The target is a DivIVA domain-containing protein from Kineosporia.

Target sequence: MAKKLFPVVLRGYDTDQIDELFTRIDEVLANGDADARAAVREELKSTVFTFAARGYPPTDVAMAVDQRLSALS

Starting antibody Fv, with heavy (HC) and light (LC) chains each numbered sequentially: VH: QVQLVQSGAEVKKPGASVKVSCKASGYTFTSRAIHWVRQAPGQGLEWMGRILPRSGGTKYAPRLQDRVTMTRDTSTSTVYMELSSLRSEDTAVYYCARPAAFNGIAYWGQGTTVTVSS VL: DVVMTQSPLSLPVTLGQPASISCKSSQSLLFDGQSIGLHWFQQRPGQSPRRLIYKVSNRDSGVPDRFSGSGSGTDFTLKISRVEAEDVGVYYCMQGFQYPATFGQGTRLEIK

Modelled complex:
């Protein structure tokens, strides 16, 4: 049973893109050193998500991005 | 230095399949998508799809989704694009490409010419 | 699909004169007050494409400052302030805002 981070809606952000990035960031938050944290923080700040026909609500993603940026600082 | 090095030119008959490789170096292979874009002779650019190397997740252009398969091998930092049921209209240069940190496709392979002829 | 329409498709320019290329999208590329998924590429004869401009107006590293991008929403422009011989090639706009990514038809720039 696949677990989605947010409800999937019409015209939302690519779920695969977000799931993969957030998984990598969360691994770094759990076990990463200062260099790894700085690297994923810059990646997250610079990432532009792509709209898909079905995807995550942009507002939920924006909030989750802000939470992770705060945790990486 | 980011590099994307593609496999060599292919000549195929209609109905066959082609599989083009793209070996990435100079960065963490699993950190960025790889896109495939093709260009028929004298024509513009057509986006075919992208693969996320960490998960293997794919998105394909709707016009091609029934014939294109993208895969990767993380142990060799290589992505593959396979196009089946080839037609003469599939004659093109095929490019792999990677986005830069801030946005969009920025780094391109050298291109692989695929010729489909009877 | 978002259709990207370029004009002109053929652009002969006298050396040293300005050039301007229009790109229009069939739907807005604006999100949260910003147009962020519009990029410009140059393809010189016989070469792979090269990104010139990303996110509408940001020049890539090594791109001369005579190249500039502008626009918002559905209307975007690439300008070359003084065309040089090395600028010959085909220019494409691309949207990466939503799947599938799509390119304009290309504008062939030639020196005449």
């Amino acid at each position: 049973m696949a677990k989605k981070l947010f409800p999937v809606v019409l015209r939302g952000y690519d779920t695969d893109q977000i799931d993969e990035l957030f998984t990598r960031i969360d691994e770094v938050l759990a076990n990463g050193d200062a260099d790894a944290r700085a690297a994923v923080r810059e990646e997250l700040k610079s990432t532009v998500f792509t709209f898909a026909a079905r995807g995550y609500p942009p507002t939920d993603v924006a909030m989750a991005v802000d939470q992770r940026l705060s945790a990486l600082s | 230095q980011v590099q994307l090095v593609q496999s060599g030119a292919e000549v195929k008959k209609p109905g066959a399949s082609v599989k083009v490789s793209c070996k990435a170096s100079g960065y963490t292979f699993t950190s960025r998508a790889i896109h495939w874009v093709r260009q028929a002779p004298g024509q513009g650019l057509e986006w075919m799809g992208r693969i996320l190397p960490r998960s293997g997740g794919t998105k394909y252009a709707p016009r091609l989704q029934d014939r294109v398969t993208m895969t990767r091998d993380t142990s060799t930092s290589t992505v593959y694009m396979e196009l089946s049921s080839l037609r003469s209209e599939d004659t093109a240069v095929y490019y792999c490409a990677r986005p830069a940190a801030f946005n969009g496709i920025a780094y391109w392979g050298q291109g692989t010419t695929v010729t489909v002829s009877s | 699909d978002v259709v990207m329409t370029q004009s002109p498709l053929s652009l002969p320019v006298t050396l040293g004169q300005p050039a301007s290329i229009s790109c229009k999208s069939s739907q807005s590329l604006l999100f949260d007050g910003q147009s962020i998924g519009l990029h410009w590429f140059q393809q010189r004869p016989g070469q792979s494409p090269r990104r010139l401009i990303y996110k509408v107006s940001n020049r890539d590293s090594g791109v001369p400052d005579r190249f500039s991008g502008s626009g918002s929403g559905t209307d975007f422009t690439l300008k070359i302030s003084r065309v040089e011989a090395e600028d010959v090639g085909v220019y494409y706009c691309m949207q990466g805002f939503q799947y599938p990514a799509t390119f304009g038809q290309g504008t062939r720039l030639e020196i005449k």

Every structure and effect on binding described here is computed, not measured.

Q: Is binding tighter or looser after LC Tyr99Phe?

A: Far looser, by prediction. Tyr99 hydrogen-bonds to target Asp14, rests against Thr50 and Ala52, and pairs backbones with Phe51. Phenylalanine lacks only the hydroxyl, yet the mutant cannot be placed reliably, suggesting that the bond to Asp14 matters greatly.

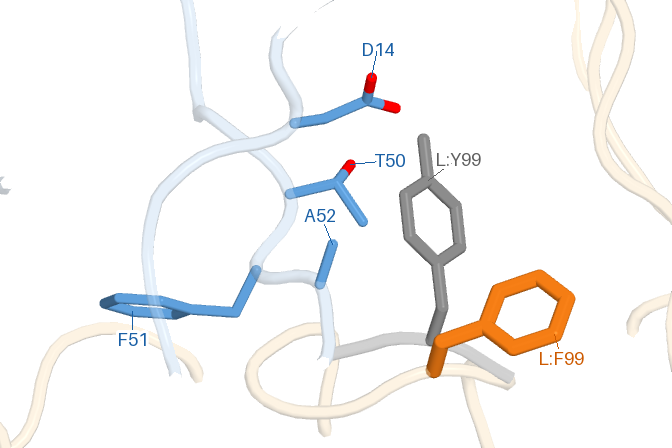
LC Tyr99Phe, old side chain gray and new orange, with target Asp14, Thr50, Phe51 and Ala52 in blue. Here and below, any dashes link polar atoms that lie close in one sampled model; the text follows the consensus of the predictions, so the two can differ.

Q: How does HC Thr30Tyr + LC Tyr99Phe affect the bound state?

A: The modelled complex is greatly destabilised. HC Thr30 only grazes target Glu20 and Arg24, and no dependable pose shows what tyrosine does there. Losing the LC Tyr99 hydroxyl could explain the result by itself.

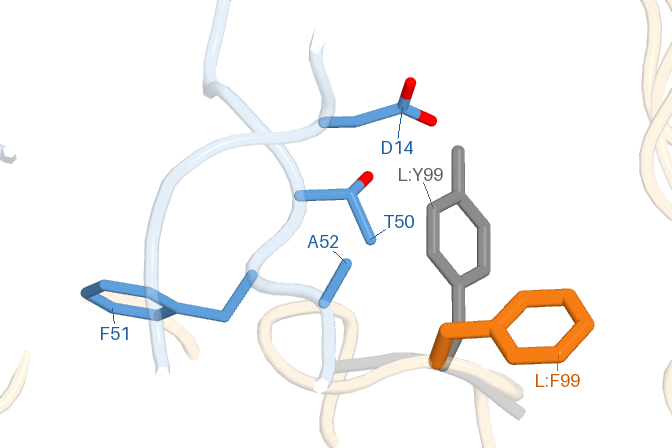
LC Tyr99Phe beside target Asp14, Thr50, Phe51 and Ala52.

Q: Is HC Ser55Tyr + LC Phe97Tyr a gain or a loss?

A: A predicted loss. LC Tyr97 keeps its contacts with target Phe51 and adds a hydrogen bond to Arg11. HC Tyr55 retains its backbone bond to target Glu20 but trades serine's side-chain bond for packing. That trade may be the cost, though neither substitution is tested alone.

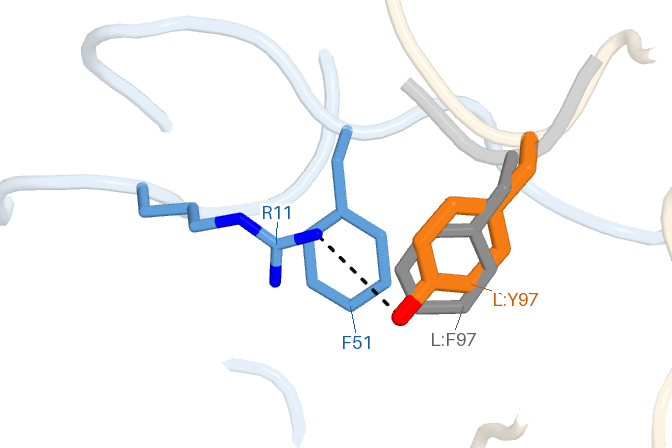
LC Phe97Tyr with target Arg11 and Phe51.

Q: Could HC Arg50His + LC Phe31Met boost affinity?

A: No, predicted binding falls sharply. HC Arg50 forms a salt bridge with target Asp14, while LC Phe31 lies against target Tyr13, Phe51 and Pro58. Histidine is shorter and mostly neutral, and methionine has no ring, so either could be responsible. The mutant's pose is too uncertain to tell.

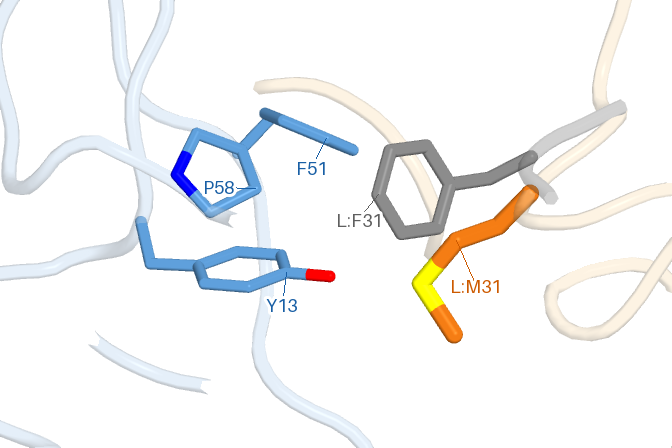
LC Phe31Met, overlaid on the earlier pose, with target Tyr13, Phe51 and Pro58.

Q: What is the net effect of LC Phe97Ser?

A: A net loss in computed binding. Serine preserves the backbone hydrogen bond with target Phe51 but loses the ring's packing there, and LC Ile36 loses contact with target Val48. A large side chain seems to help seat this region.

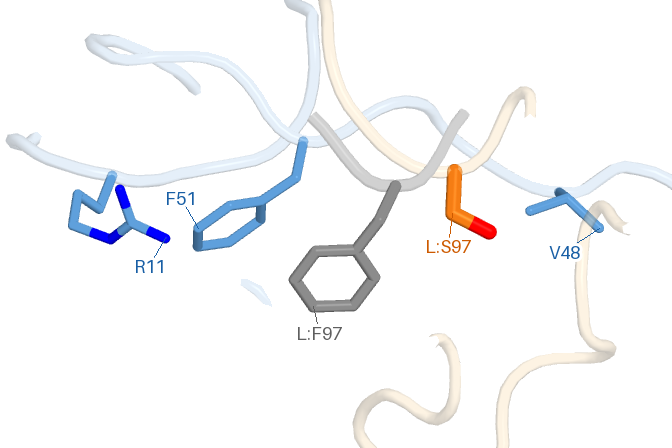
LC Phe97Ser near target Arg11, Val48 and Phe51.

Q: Tighter or looser after LC Gln98Trp?

A: Much looser, the prediction says. Gln98 hydrogen-bonds to target Arg11 and touches Phe51, whereas the mutant finds no convincing pose. Bulky tryptophan lacks glutamine's amide oxygen, a natural partner for arginine.

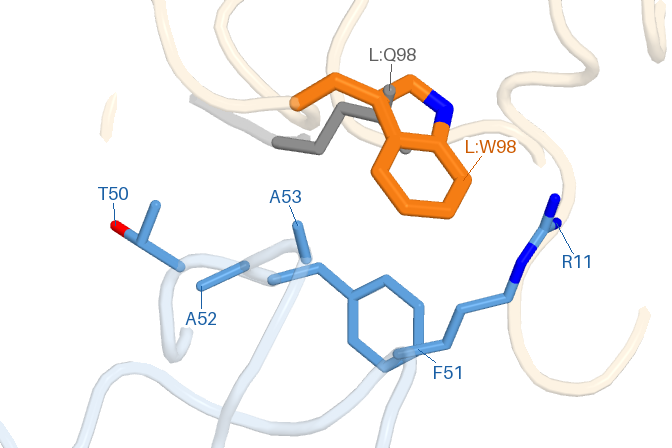
LC Gln98Trp with target Arg11 and Thr50 through Ala53.

Q: What does HC Phe102Asp do to the bound state?

A: It strongly stabilises the modelled complex, and this mutant replaces the starting design as the reference. In CDR-H3, Phe102 leans on target Ser46; Asp102 instead pairs backbones with target Val48. HC Ala101 now meets target Glu43, and LC Lys55 engages target Ser46 and Val48. Aspartate forms no salt bridge with the target, so its benefit may lie in letting the loop settle closer.

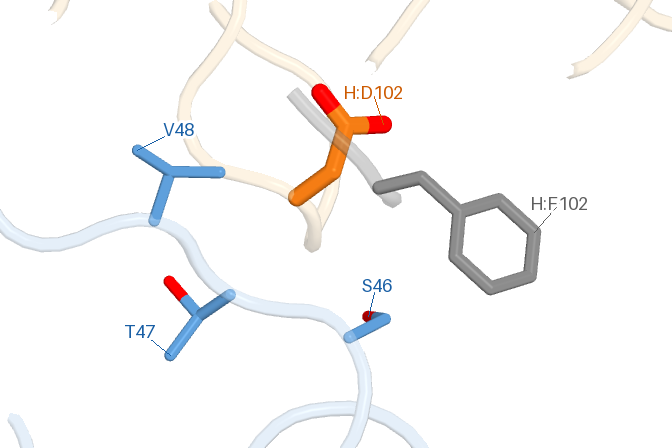
HC Phe102Asp beside target Ser46, Thr47 and Val48.

Q: Could LC Ile36Phe strengthen binding?

A: No, binding is expected to stay about level. Both side chains pack against target Val48 from CDR-L1, and the larger ring finds no additional partner. The reference keeps isoleucine.

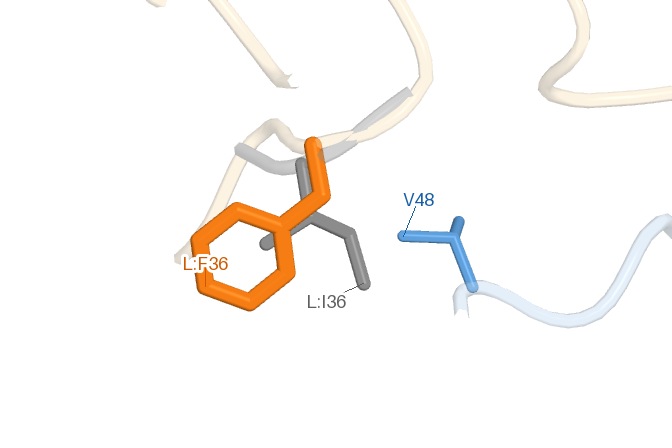
LC Ile36Phe next to target Val48.

Q: What is the net effect of adding HC Ser31Asp to the reference?

A: A predicted gain, which is carried forward. Serine in CDR-H1 scarcely reaches target Arg24. Aspartate packs against it, forms a salt bridge and adds a hydrogen bond through its own backbone, plausibly because the opposite charges draw together.

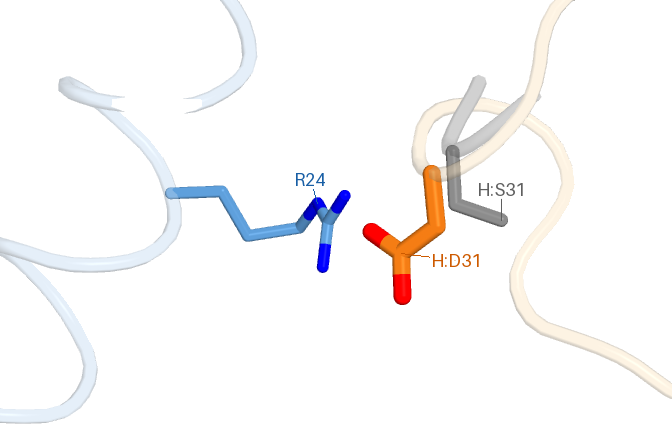
HC Ser31Asp with target Arg24.

Q: Does HC Leu52Arg make binding tighter or looser?

A: Neither, really, in the prediction. Leucine in CDR-H2 contacts target Asp16 and Glu20; arginine also reaches Gln17 and forms a salt bridge with Glu20. However, HC Asp31 and Ser55 lose their backbone bonds to target Arg24 and Glu20, perhaps cancelling the benefit. The reference stands.

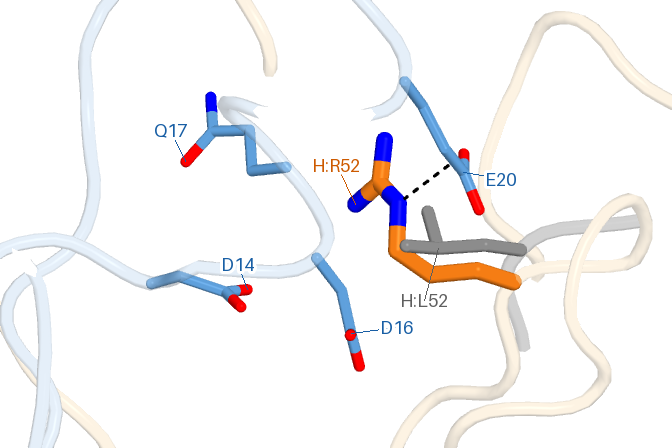
HC Leu52Arg among target Asp14, Asp16, Gln17 and Glu20.

Q: How would you characterise the impact of LC Gln98Ile?

A: The computed complex is severely destabilised, with no trustworthy pose. Isoleucine cannot reproduce glutamine's hydrogen bond to target Arg11. Since tryptophan fares similarly, the missing amide is a likelier explanation than size alone.

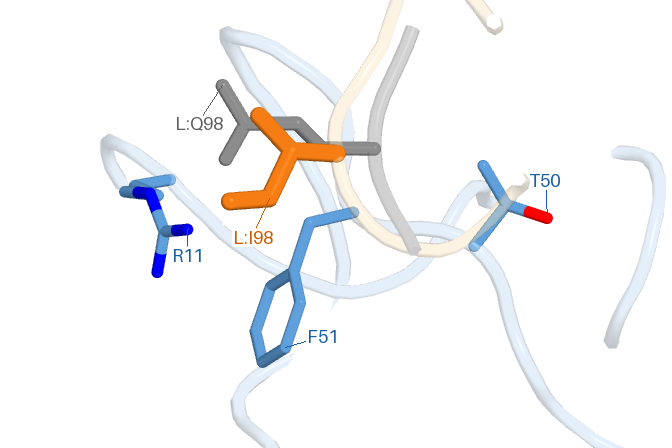
LC Gln98Ile, overlaid on the earlier pose, with target Arg11, Thr50 and Phe51.

Q: Would you call HC Leu52Phe + LC Gly96Asn a gain or a loss?

A: A computed gain, and both substitutions join the reference. HC Phe52 keeps leucine's contacts with target Asp16 and Glu20 and adds Gln17. LC Asn96 hydrogen-bonds through its backbone to target Thr50, which glycine only brushes. New salt bridges also link HC Arg50 to target Asp16 and HC Arg54 to target Glu20. Neither substitution can be credited separately.

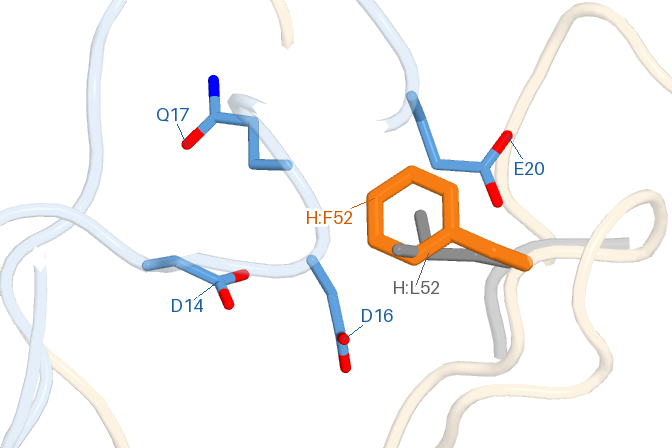
HC Leu52Phe with target Asp14, Asp16, Gln17 and Glu20.

Q: Could HC Ser55Arg + LC Lys55Asn raise affinity?

A: No, predicted affinity hardly moves, and neither is kept. HC Arg55 replaces serine's hydrogen bonds to target Glu20 with a salt bridge, and bonds to target Thr23. LC Asn55 largely gives up lysine's hold on target Ser46 and Val48. Elsewhere, HC Asn103 gains a bond to target Thr50 while HC Asp31 loses its salt bridge, so the changes may balance.

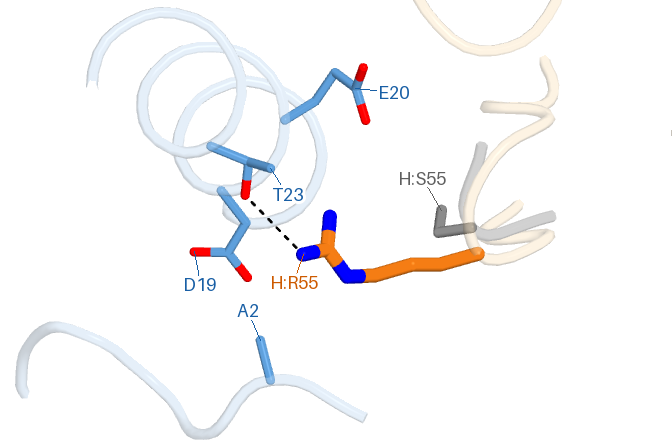
HC Ser55Arg near target Asp19, Glu20 and Thr23.

Q: What does HC Asn103Ser do to binding overall?

A: Essentially nothing in the model, so asparagine stays. Serine keeps the hydrogen bond to the backbone of target Val48 but no longer packs against that residue. HC Asp102 gains contact with target Ser46, and the HC Asp31 salt bridge disappears. The preserved hydrogen bond may be what counts here.

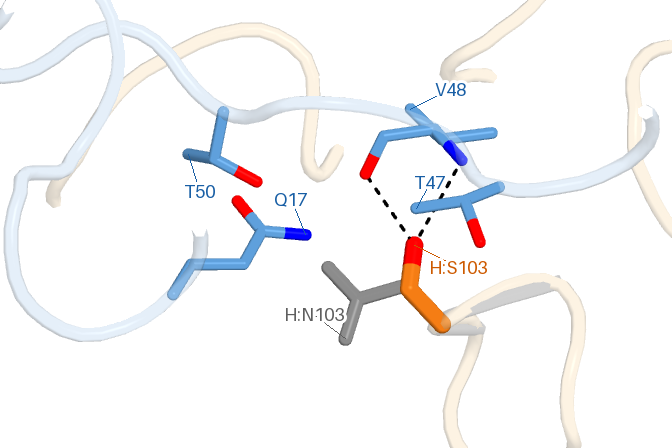
HC Asn103Ser with target Gln17, Thr47, Val48 and Thr50.

Q: Tighter or looser with HC Asp31Glu?

A: Predicted binding is about the same, and aspartate remains. The longer glutamate keeps the backbone bond to target Arg24 but loses the packing and salt bridge. The contacts do not explain why this costs so little.

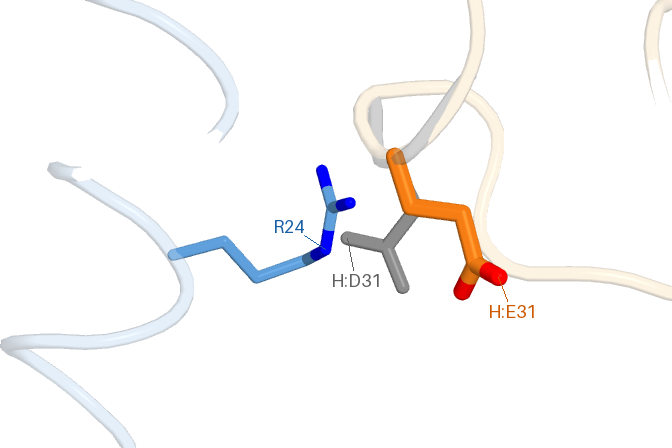
HC Asp31Glu beside target Arg24.

Q: How does the bound state respond to HC Asp102Lys?

A: It is destabilised in the model, so the reference is unchanged. Lysine loses the backbone pairing with target Val48 and finds no lasting partner. Its neighbours HC Ala101 and Asn103 lose hydrogen bonds to target Thr47 and Val48, although the LC gains contacts nearby. Greater length or reversed charge may unsettle the loop.

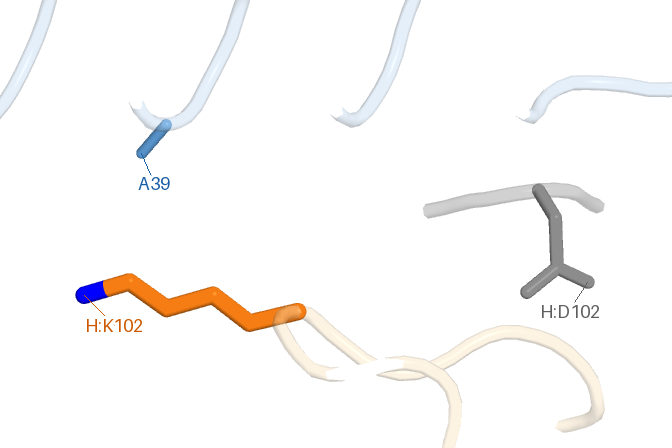
HC Asp102Lys, with the previous binder overlaid on the new pose, and target Ala39.

The best design carries HC Ser31Asp + HC Leu52Phe + HC Phe102Asp + LC Gly96Asn. It is predicted to bind far better than the start, with a confidently modelled interface.

Final sequence: VH: QVQLVQSGAEVKKPGASVKVSCKASGYTFTDRAIHWVRQAPGQGLEWMGRIFPRSGGTKYAPRLQDRVTMTRDTSTSTVYMELSSLRSEDTAVYYCARPAADNGIAYWGQGTTVTVSS VL: DVVMTQSPLSLPVTLGQPASISCKSSQSLLFDGQSIGLHWFQQRPGQSPRRLIYKVSNRDSGVPDRFSGSGSGTDFTLKISRVEAEDVGVYYCMQNFQYPATFGQGTRLEIK

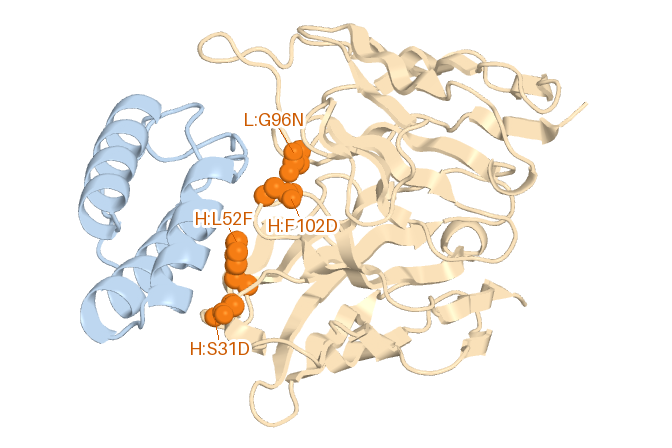
The final complex, target pale blue and binder pale orange, with side chains that differ from the start as orange spheres.

The predictions favor a CDR-L3 that pairs backbones with target Phe51 and offers specific side chains: LC Tyr99 for target Asp14, LC Gln98 for target Arg11, and a ring at LC 97. In CDR-H3, they favor a short aspartate at HC 102 and a hydrogen-bonding asparagine or serine at HC 103, both engaging the backbone of target Val48.

Along the target's Asp16 to Arg24 helix, they favor an acidic residue at HC 31 facing Arg24, with HC Arg50, Arg54 and Ser55 meeting the target's carboxylates. HC Phe52 is favored in combination with LC Asn96.

They argue against removing the polar groups at LC 98 and 99, shrinking LC 97, placing phenylalanine or lysine at HC 102, or replacing HC Arg50 and LC Phe31 together. Extra arginines at HC 52 or 55 bring no predicted advantage in the mutants tried, so weigh each new salt bridge against the contacts lost around it.